# A helical minibinder for acylneuraminate cytidylyltransferase

## The starting design

The starting design is a 72-residue minibinder that lays its helices 2 and 3 against the C-terminal region of an acylneuraminate cytidylyltransferase from the Parcubacteria group. All structures and binding outcomes here come from computation, not measurement.

Target sequence: MSLTFLGIIPARGGSKGIRNKNIRAFAGKPLIAYAIDAAKKSRYLSRTVVSTESEEIARVAKEYGAEVPFLRPKELAEDTSKVFDAIAHLLEKLKTDEGYAPDYIVLLQPTSPLRTAKDIDATIALLLKHSADSAITVSVVEPRVFVKAADGVLTLASDEKFLRSTNRQALEHTVSENGSMVYVNRVSTLLSTGNFLGGKLVGIETPKWRSIDLDSPEDFVLGELIAKHRAEMEESITNFK

Starting binder: GDDDDDDDDDEEKLMKAMAEFKEVLATNSSEKIIKFLRDTLENGTKKQVVAVAHLFLYYKDNEGLRRFLQSQ

In silico complex, binder last:
Amino acid sequence: MSLTFLGIIPARGGSKGIRNKNIRAFAGKPLIAYAIDAAKKSRYLSRTVVSTESEEIARVAKEYGAEVPFLRPKELAEDTSKVFDAIAHLLEKLKTDEGYAPDYIVLLQPTSPLRTAKDIDATIALLLKHSADSAITVSVVEPRVFVKAADGVLTLASDEKFLRSTNRQALEHTVSENGSMVYVNRVSTLLSTGNFLGGKLVGIETPKWRSIDLDSPEDFVLGELIAKHRAEMEESITNFK
Amino acid sequence: GDDDDDDDDDEEKLMKAMAEFKEVLATNSSEKIIKFLRDTLENGTKKQVVAVAHLFLYYKDNEGLRRFLQSQ
Repeated sequence: MSLTFLGIIPARGGSKGIRNKNIRAFAGKPLIAYAIDAAKKSRYLSRTVVSTESEEIARVAKEYGAEVPFLRPKELAEDTSKVFDAIAHLLEKLKTDEGYAPDYIVLLQPTSPLRTAKDIDATIALLLKHSADSAITVSVVEPRVFVKAADGVLTLASDEKFLRSTNRQALEHTVSENGSMVYVNRVSTLLSTGNFLGGKLVGIETPKWRSIDLDSPEDFVLGELIAKHRAEMEESITNFK
Repeated sequence: GDDDDDDDDDEEKLMKAMAEFKEVLATNSSEKIIKFLRDTLENGTKKQVVAVAHLFLYYKDNEGLRRFLQSQ
């Protein structure tokens, strides 16, 4: 009885800031190719599907060995569209068209190109070890998080206990999702809750350099610099404490 | 093992590069930051690349520092 994991790479054609971001060249290949390559090297992923409304992105994705069995409806690719609705549509259409219903999905954003197959597999392994419903990659963050209103008023978004502590060492285990890198979800829990963090949730910490999220032109340059020097970056983690 | 030339010379170059990058970051200019990163990629030592990358990752992570520099 073998559990099935479907890799899903969401990549709509419209994006703010950087034109055609998901297929823009990054270190000599289209950005999306890195997510596809990592997914193909995973020990767990039996299939990888790109979710896009763009024929151009679909063509590039297929060239690099991902499936695009159908396009995402354009109404699910607008700036206001929820990723969950695109994923739910993808899963329903795969079931209807092919009778395919995976036990888990693995969401892989193209904007984290430095994520590896080992990151994918470690996140899946953690979920399986704990019999969890969701597993994500996380980064260490400052525990005092605020929401700022347009008028400048701040509201604490984190637990009030963090307002009482000035000891940074007591705060060192506060983490946040790094959003772009790896999300693993049990399909039944995802569909019933509408929540990528639903049910029993576990997380694996990843180094900040490998979880970089590309939003700006300087992020692309930084990411390319890191990608060319990956081995040195790995060594630096053991030497910089 | 592998022998780089004079390690003191490399260390001085690293210290100078890091001081220079901090000045570039203080400008909060995407164009200047990109230029510095590209120069580091083309001409920097392995130590310079690693140090510059970690400094920029720290800068991105420090929202308060970024907002302060933008107000200057």

Residues numbered up to 72 belong to the binder, and higher numbers to the target. The binder's Ile34, Leu37, Leu41, Ala53 and Phe56 cover a hydrophobic stripe formed by the target's Val221, Leu222, Leu225 and Ile226. Around it, Ser30 hydrogen-bonds to Glu218, and salt bridges join Lys46 to Glu232, Lys60 to Asp219 and Asp61 to Lys208.

Each candidate is built from and compared with the reference, the best design so far. Its mutations are kept only if it becomes the new reference.

## The hydrophobic stripe

Once Leu37Phe, Val49Ile and Lys60Glu are considered, binding is expected to fall far below that of the starting design. No reliable pose emerges. Phenylalanine may crowd the space beside Val221 and Leu222, and glutamate would face the like charge of Asp219.

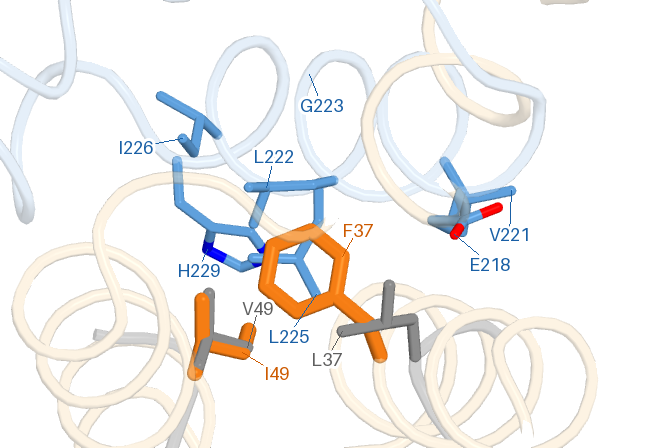
Leu37Phe and Val49Ile overlaid on the earlier pose near Leu222, Leu225 and His229, with old side chains gray, new ones orange and target residues blue. The close-ups each come from a single predicted structure, whose polar contacts are dashed; the text follows the consensus of the predictions, so the two can differ.

Ile34Val, Phe56Leu and Leu57Val are predicted to render the binder much less potent. The complex cannot be modeled convincingly. Each replacement is smaller, which plausibly thins the cover over Val221, Leu222 and Trp209.

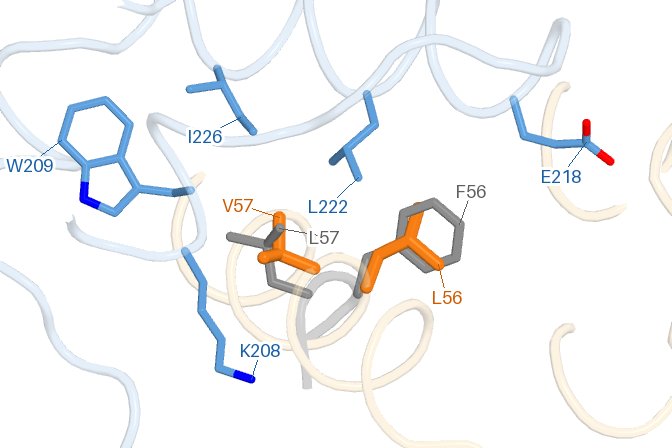
Leu57Val and Phe56Leu near the target's Trp209, Glu218 and Leu222.

Leu41Ser, Val49Ile and Ala53Val are expected to raise affinity greatly. Leu41 lay against Leu225 and Lys228; Ser41 still meets Leu225 and hydrogen-bonds to His229, including through the backbone. Ile49 keeps His229 but leaves Leu225, while Val53 adds Leu222 to alanine's contacts with Ile226 and Met233. Glu42 gains a salt bridge to Lys228, although the Lys46 bridge and His54's hydrogen bond to Ser236 disappear. Polar pairing and a fuller core may both contribute. All three mutations enter the new reference.

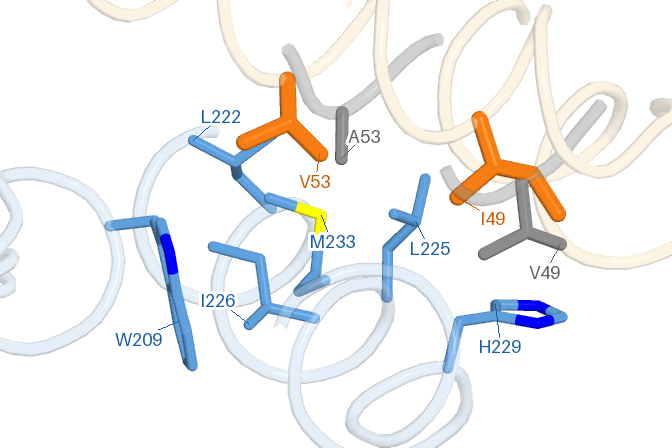
Ala53Val and Val49Ile beside the target's Leu222, Ile226, His229 and Met233.

## The rim of the site

Predicted affinity after Ser30His, Ile34Trp and Phe56Asn stands far below that of the reference. The binder finds no dependable placement. Tryptophan may be too bulky for Ile34's place against Pro217 and Val221, and asparagine offers Leu222 little nonpolar surface.

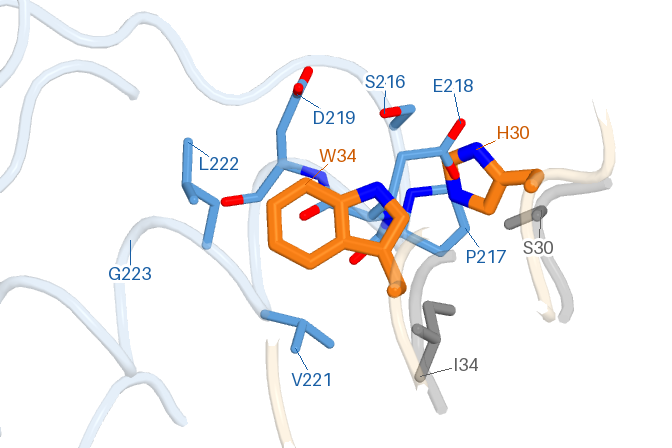
Ile34Trp and Ser30His overlaid on the earlier pose near the target's Pro217, Glu218 and Val221.

Modeled next are Ser30Leu, Leu57His and Asp61Glu, which appear to impair binding severely. The pose is uncertain. Leucine cannot reproduce Ser30's hydrogen bond to Glu218, and histidine is more polar than the leucine that met Trp209 and Leu222.

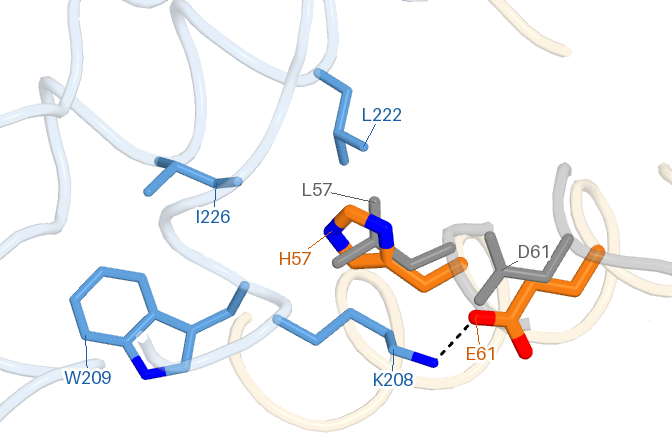
Leu57His and Asp61Glu near the target's Lys208, Trp209 and Leu222.

With Ile34Asn, Val50His and Lys60His, binding is expected to decrease sharply. No trustworthy complex results. Polar groups replace the side chains facing Val221 and Met233, and a mostly neutral histidine is probably a poor substitute for lysine opposite Asp219.

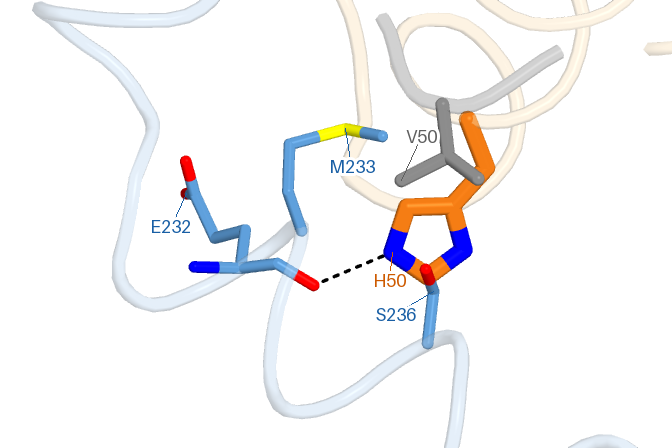
Val50His near the target's Glu232, Met233 and Ser236.

## Along the target helix from Val221 to His229

Glu42Asn, Ile49Lys and Phe56Val render the binder far less potent in the prediction. The salt bridge to Lys228 becomes a hydrogen bond, while Lys49 stays against His229. Val56 keeps Leu222 but trades Glu218 for Leu225 and Ile226. The pose shifts, and Ile34 and Leu37 both lose Val221, which may account for part of the drop.

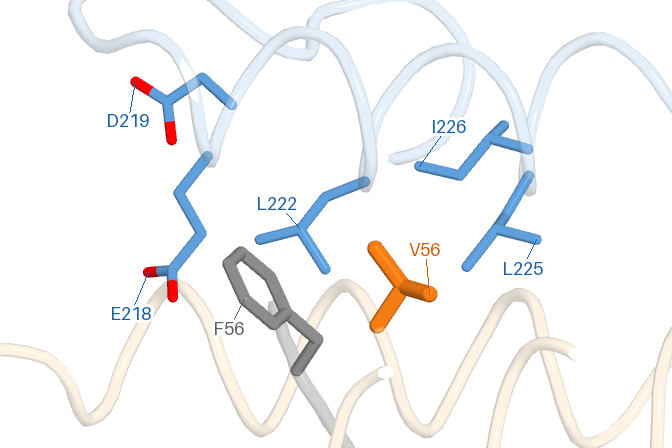
Phe56Val among the target's Glu218, Leu222, Leu225 and Ile226.

Leu37Arg, Glu42Tyr and Asp61Phe are expected to lower affinity steeply. The binder's position is unresolved. Arginine would put a charge into the hydrophobic stripe, and neither aromatic residue can replace the salt bridges to Lys228 and Lys208.

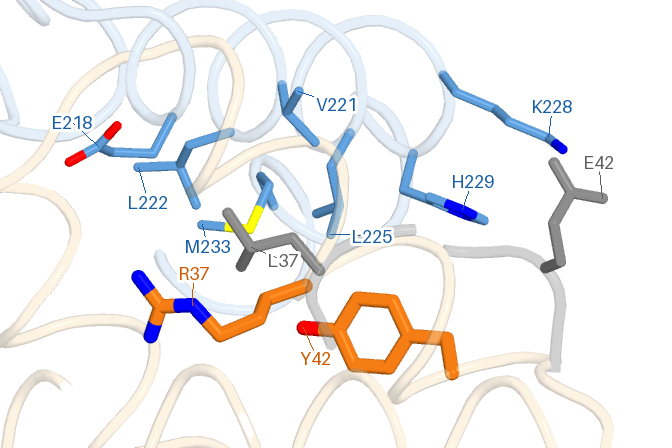
Leu37Arg and Glu42Tyr overlaid on the earlier pose near the target's Val221, Leu225 and Lys228.

Computed affinity after Ser30Met, Phe56Ile and Leu57Gln lies far beneath the reference's. No credible arrangement emerges. Possible costs are the missing hydroxyl beside Glu218 and reduced nonpolar cover for Leu222 and Trp209.

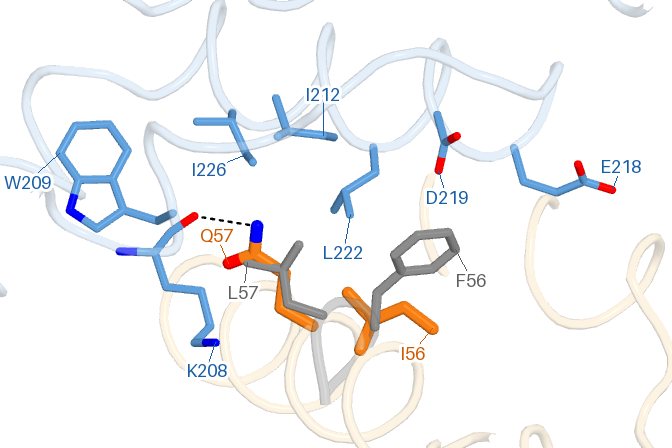
Leu57Gln and Phe56Ile near the target's Trp209, Glu218 and Leu222.

Modeling Leu37Pro, Lys46Arg and Lys60Gln suggests heavily impaired binding. The new contacts cannot be established. Proline could distort helix 2 where it crosses the stripe, and glutamine lacks the charge that paired with Asp219.

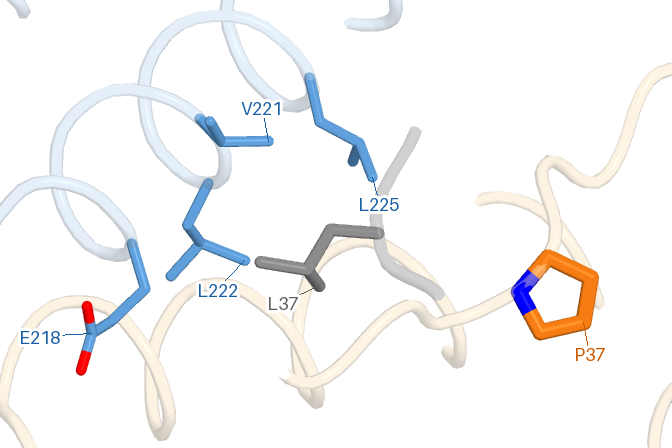
Leu37Pro overlaid on the earlier pose near the target's Val221, Leu222 and Leu225.

Once Arg38Ile, Ser41Phe and Val50Phe are made, binding is expected to decrease. Ile38 retains Val221. Phe41 spreads over Leu222, Leu225, Ile226 and His229 without serine's hydrogen bonds, and Phe50 extends to Ile237. The pose moves, separating Leu37 from Val221, Thr40 from Leu225 and Glu42 from Lys228. The added bulk seems to displace existing contacts.

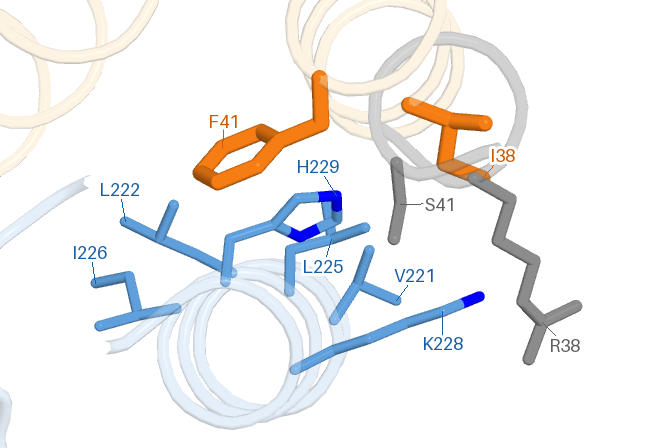
Ser41Phe and Arg38Ile beside the target's Val221, Leu225 and His229.

Ile33Ala, Ile34Thr and Glu42Leu are predicted to make the binder much less potent. It has no well-defined binding mode. Smaller side chains may loosen the fit around Pro217, Glu218 and Val221, while leucine cannot pair with Lys228.

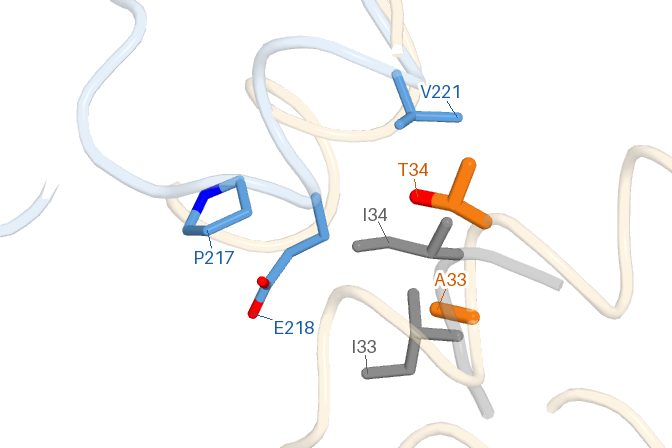
Ile34Thr and Ile33Ala overlaid on the earlier pose near the target's Pro217, Glu218 and Val221.

## Around Glu218, Asp219 and Leu222

Ser41Arg, Phe56Tyr and Phe68Asp are expected to leave affinity roughly intact. Arg41 lies along Leu225 and Lys228, keeping the backbone hydrogen bond to His229 but not serine's other one. Tyr56 preserves the ring's contacts with Glu218 and Leu222 and hydrogen-bonds to Asp219 and its backbone. Lys60 gains a salt bridge to Asp215, while position 68 loses Lys148 and Arg38 leaves Val221. Gains and losses may cancel, and the reference is unchanged.

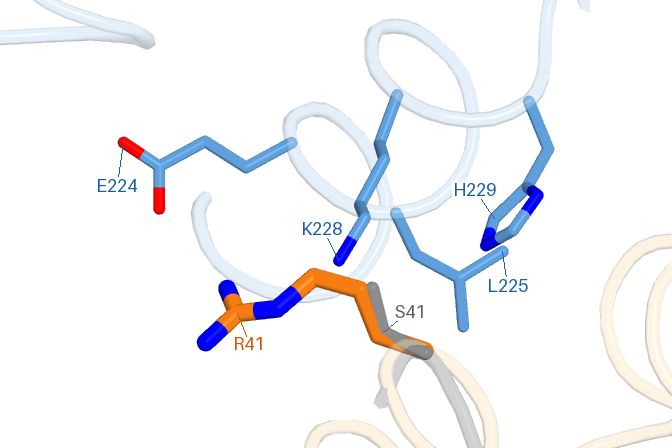
Ser41Arg beside the target's Leu225, Lys228 and His229.

Predicted affinity after Glu42His, Phe56Arg and Leu57Met stands far below the reference's. His42 only grazes Lys228. Arg56 forms a salt bridge with Glu218 and still meets Leu222, while Met57 keeps Trp209 but exchanges Lys208 and Leu222 for Ile212. The new charge pair apparently cannot offset the losses.

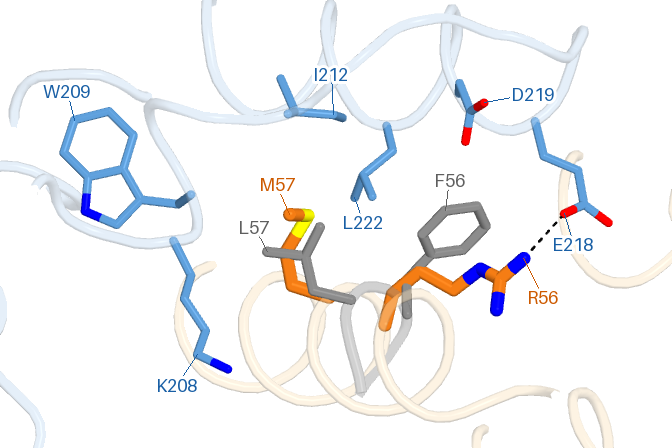
Leu57Met and Phe56Arg near the target's Trp209, Ile212, Glu218 and Leu222.

The candidate with Ile34Pro, Phe56Lys and Phe68Tyr appears in the model to bind more weakly. Pro34 keeps only Val221, and Tyr68 has no lasting target contact. Lys56 retains the ring's neighbors and pairs with Glu218, but Ser30's hydrogen bond to that glutamate vanishes, as does Thr40's contact with Leu225. Helix 2 may be less well seated.

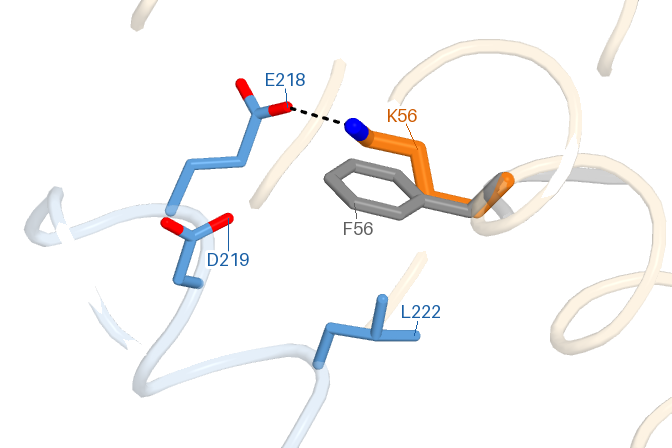
Phe56Lys beside the target's Glu218, Asp219 and Leu222.

With Leu37Arg, Ser41Pro and Val50Asp, binding is expected to decrease drastically. The model settles on no clear pose. Charges replace the nonpolar side chains facing Leu222 and Met233, and proline may disrupt the helix where serine bonded to His229.

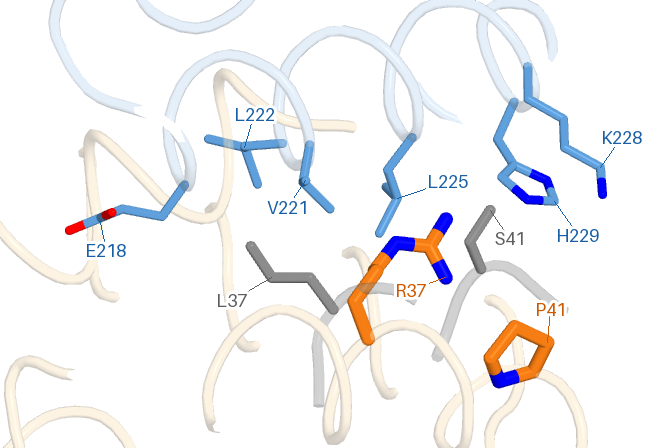
Leu37Arg and Ser41Pro overlaid on the earlier pose near the target's Leu222, Leu225 and His229.

Asp9Glu, His54Asp and Phe56Tyr are predicted to render the binder more potent. Position 9 has no stable target contact before or after. His54 only skimmed Trp209, Met233 and Ser236, and Asp54 merely brushes Phe240. Tyr56 again keeps Glu218 and Leu222 and adds hydrogen bonds to Asp219 and its backbone, while Phe68 loses Lys148. The tyrosine hydroxyl is the likeliest explanation, though it is never tested alone. This candidate becomes the reference.

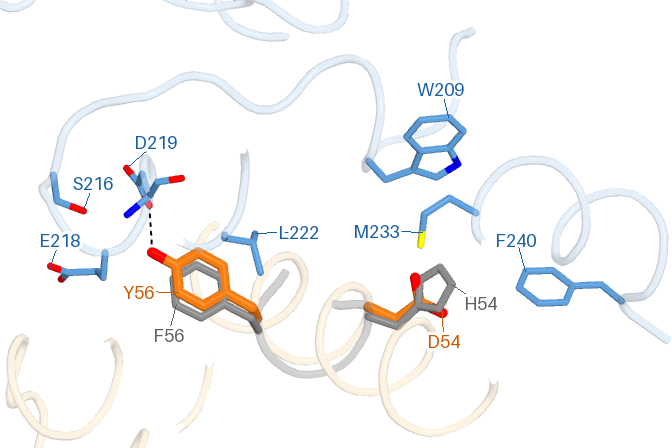
Phe56Tyr and His54Asp near the target's Asp219, Leu222 and Phe240.

## The resulting complex

The best design carries Asp9Glu, Leu41Ser, Val49Ile, Ala53Val, His54Asp and Phe56Tyr. Its interface is modeled with confidence, and it is predicted to bind far better than the starting design.

Final binder: GDDDDDDDEDEEKLMKAMAEFKEVLATNSSEKIIKFLRDTSENGTKKQIVAVVDLYLYYKDNEGLRRFLQSQ

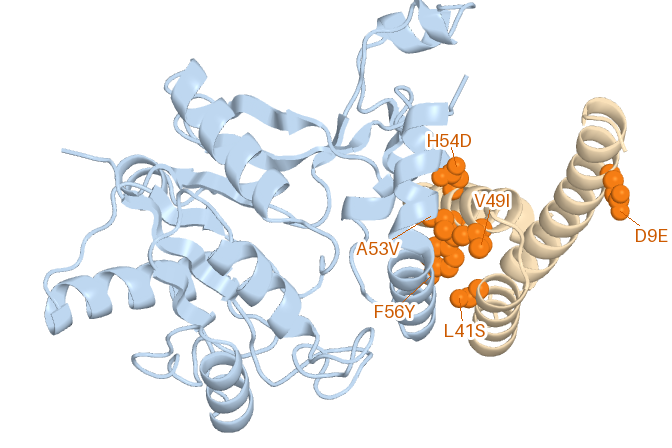
The whole final complex, with the target pale blue, the binder pale orange and side chains that differ from the start as orange spheres.

## What the target wants

Because every candidate combines mutations, preferences at single positions are inferences. The predictions favor a nonpolar core of moderate bulk: binder Ile34 and Leu37 over the target's Val221, Val53 against Ile226 and Met233, Ile49 at His229, and Leu57 between Trp209 and Leu222. Position 56 does best with an aromatic ring over Leu222, particularly tyrosine, whose hydroxyl reaches Asp219.

At the rim, they favor matched polar partners: Ser30 for Glu218, Ser41 for His229, Glu42 for Lys228, Lys60 for Asp215 and Asp219, and Asp61 for Lys208.

They disfavor charge at position 37, prolines in helix 2, smaller or more polar residues at 34 and 57, large rings at 41 and 50 together, and removal of the charges at 42 and 60.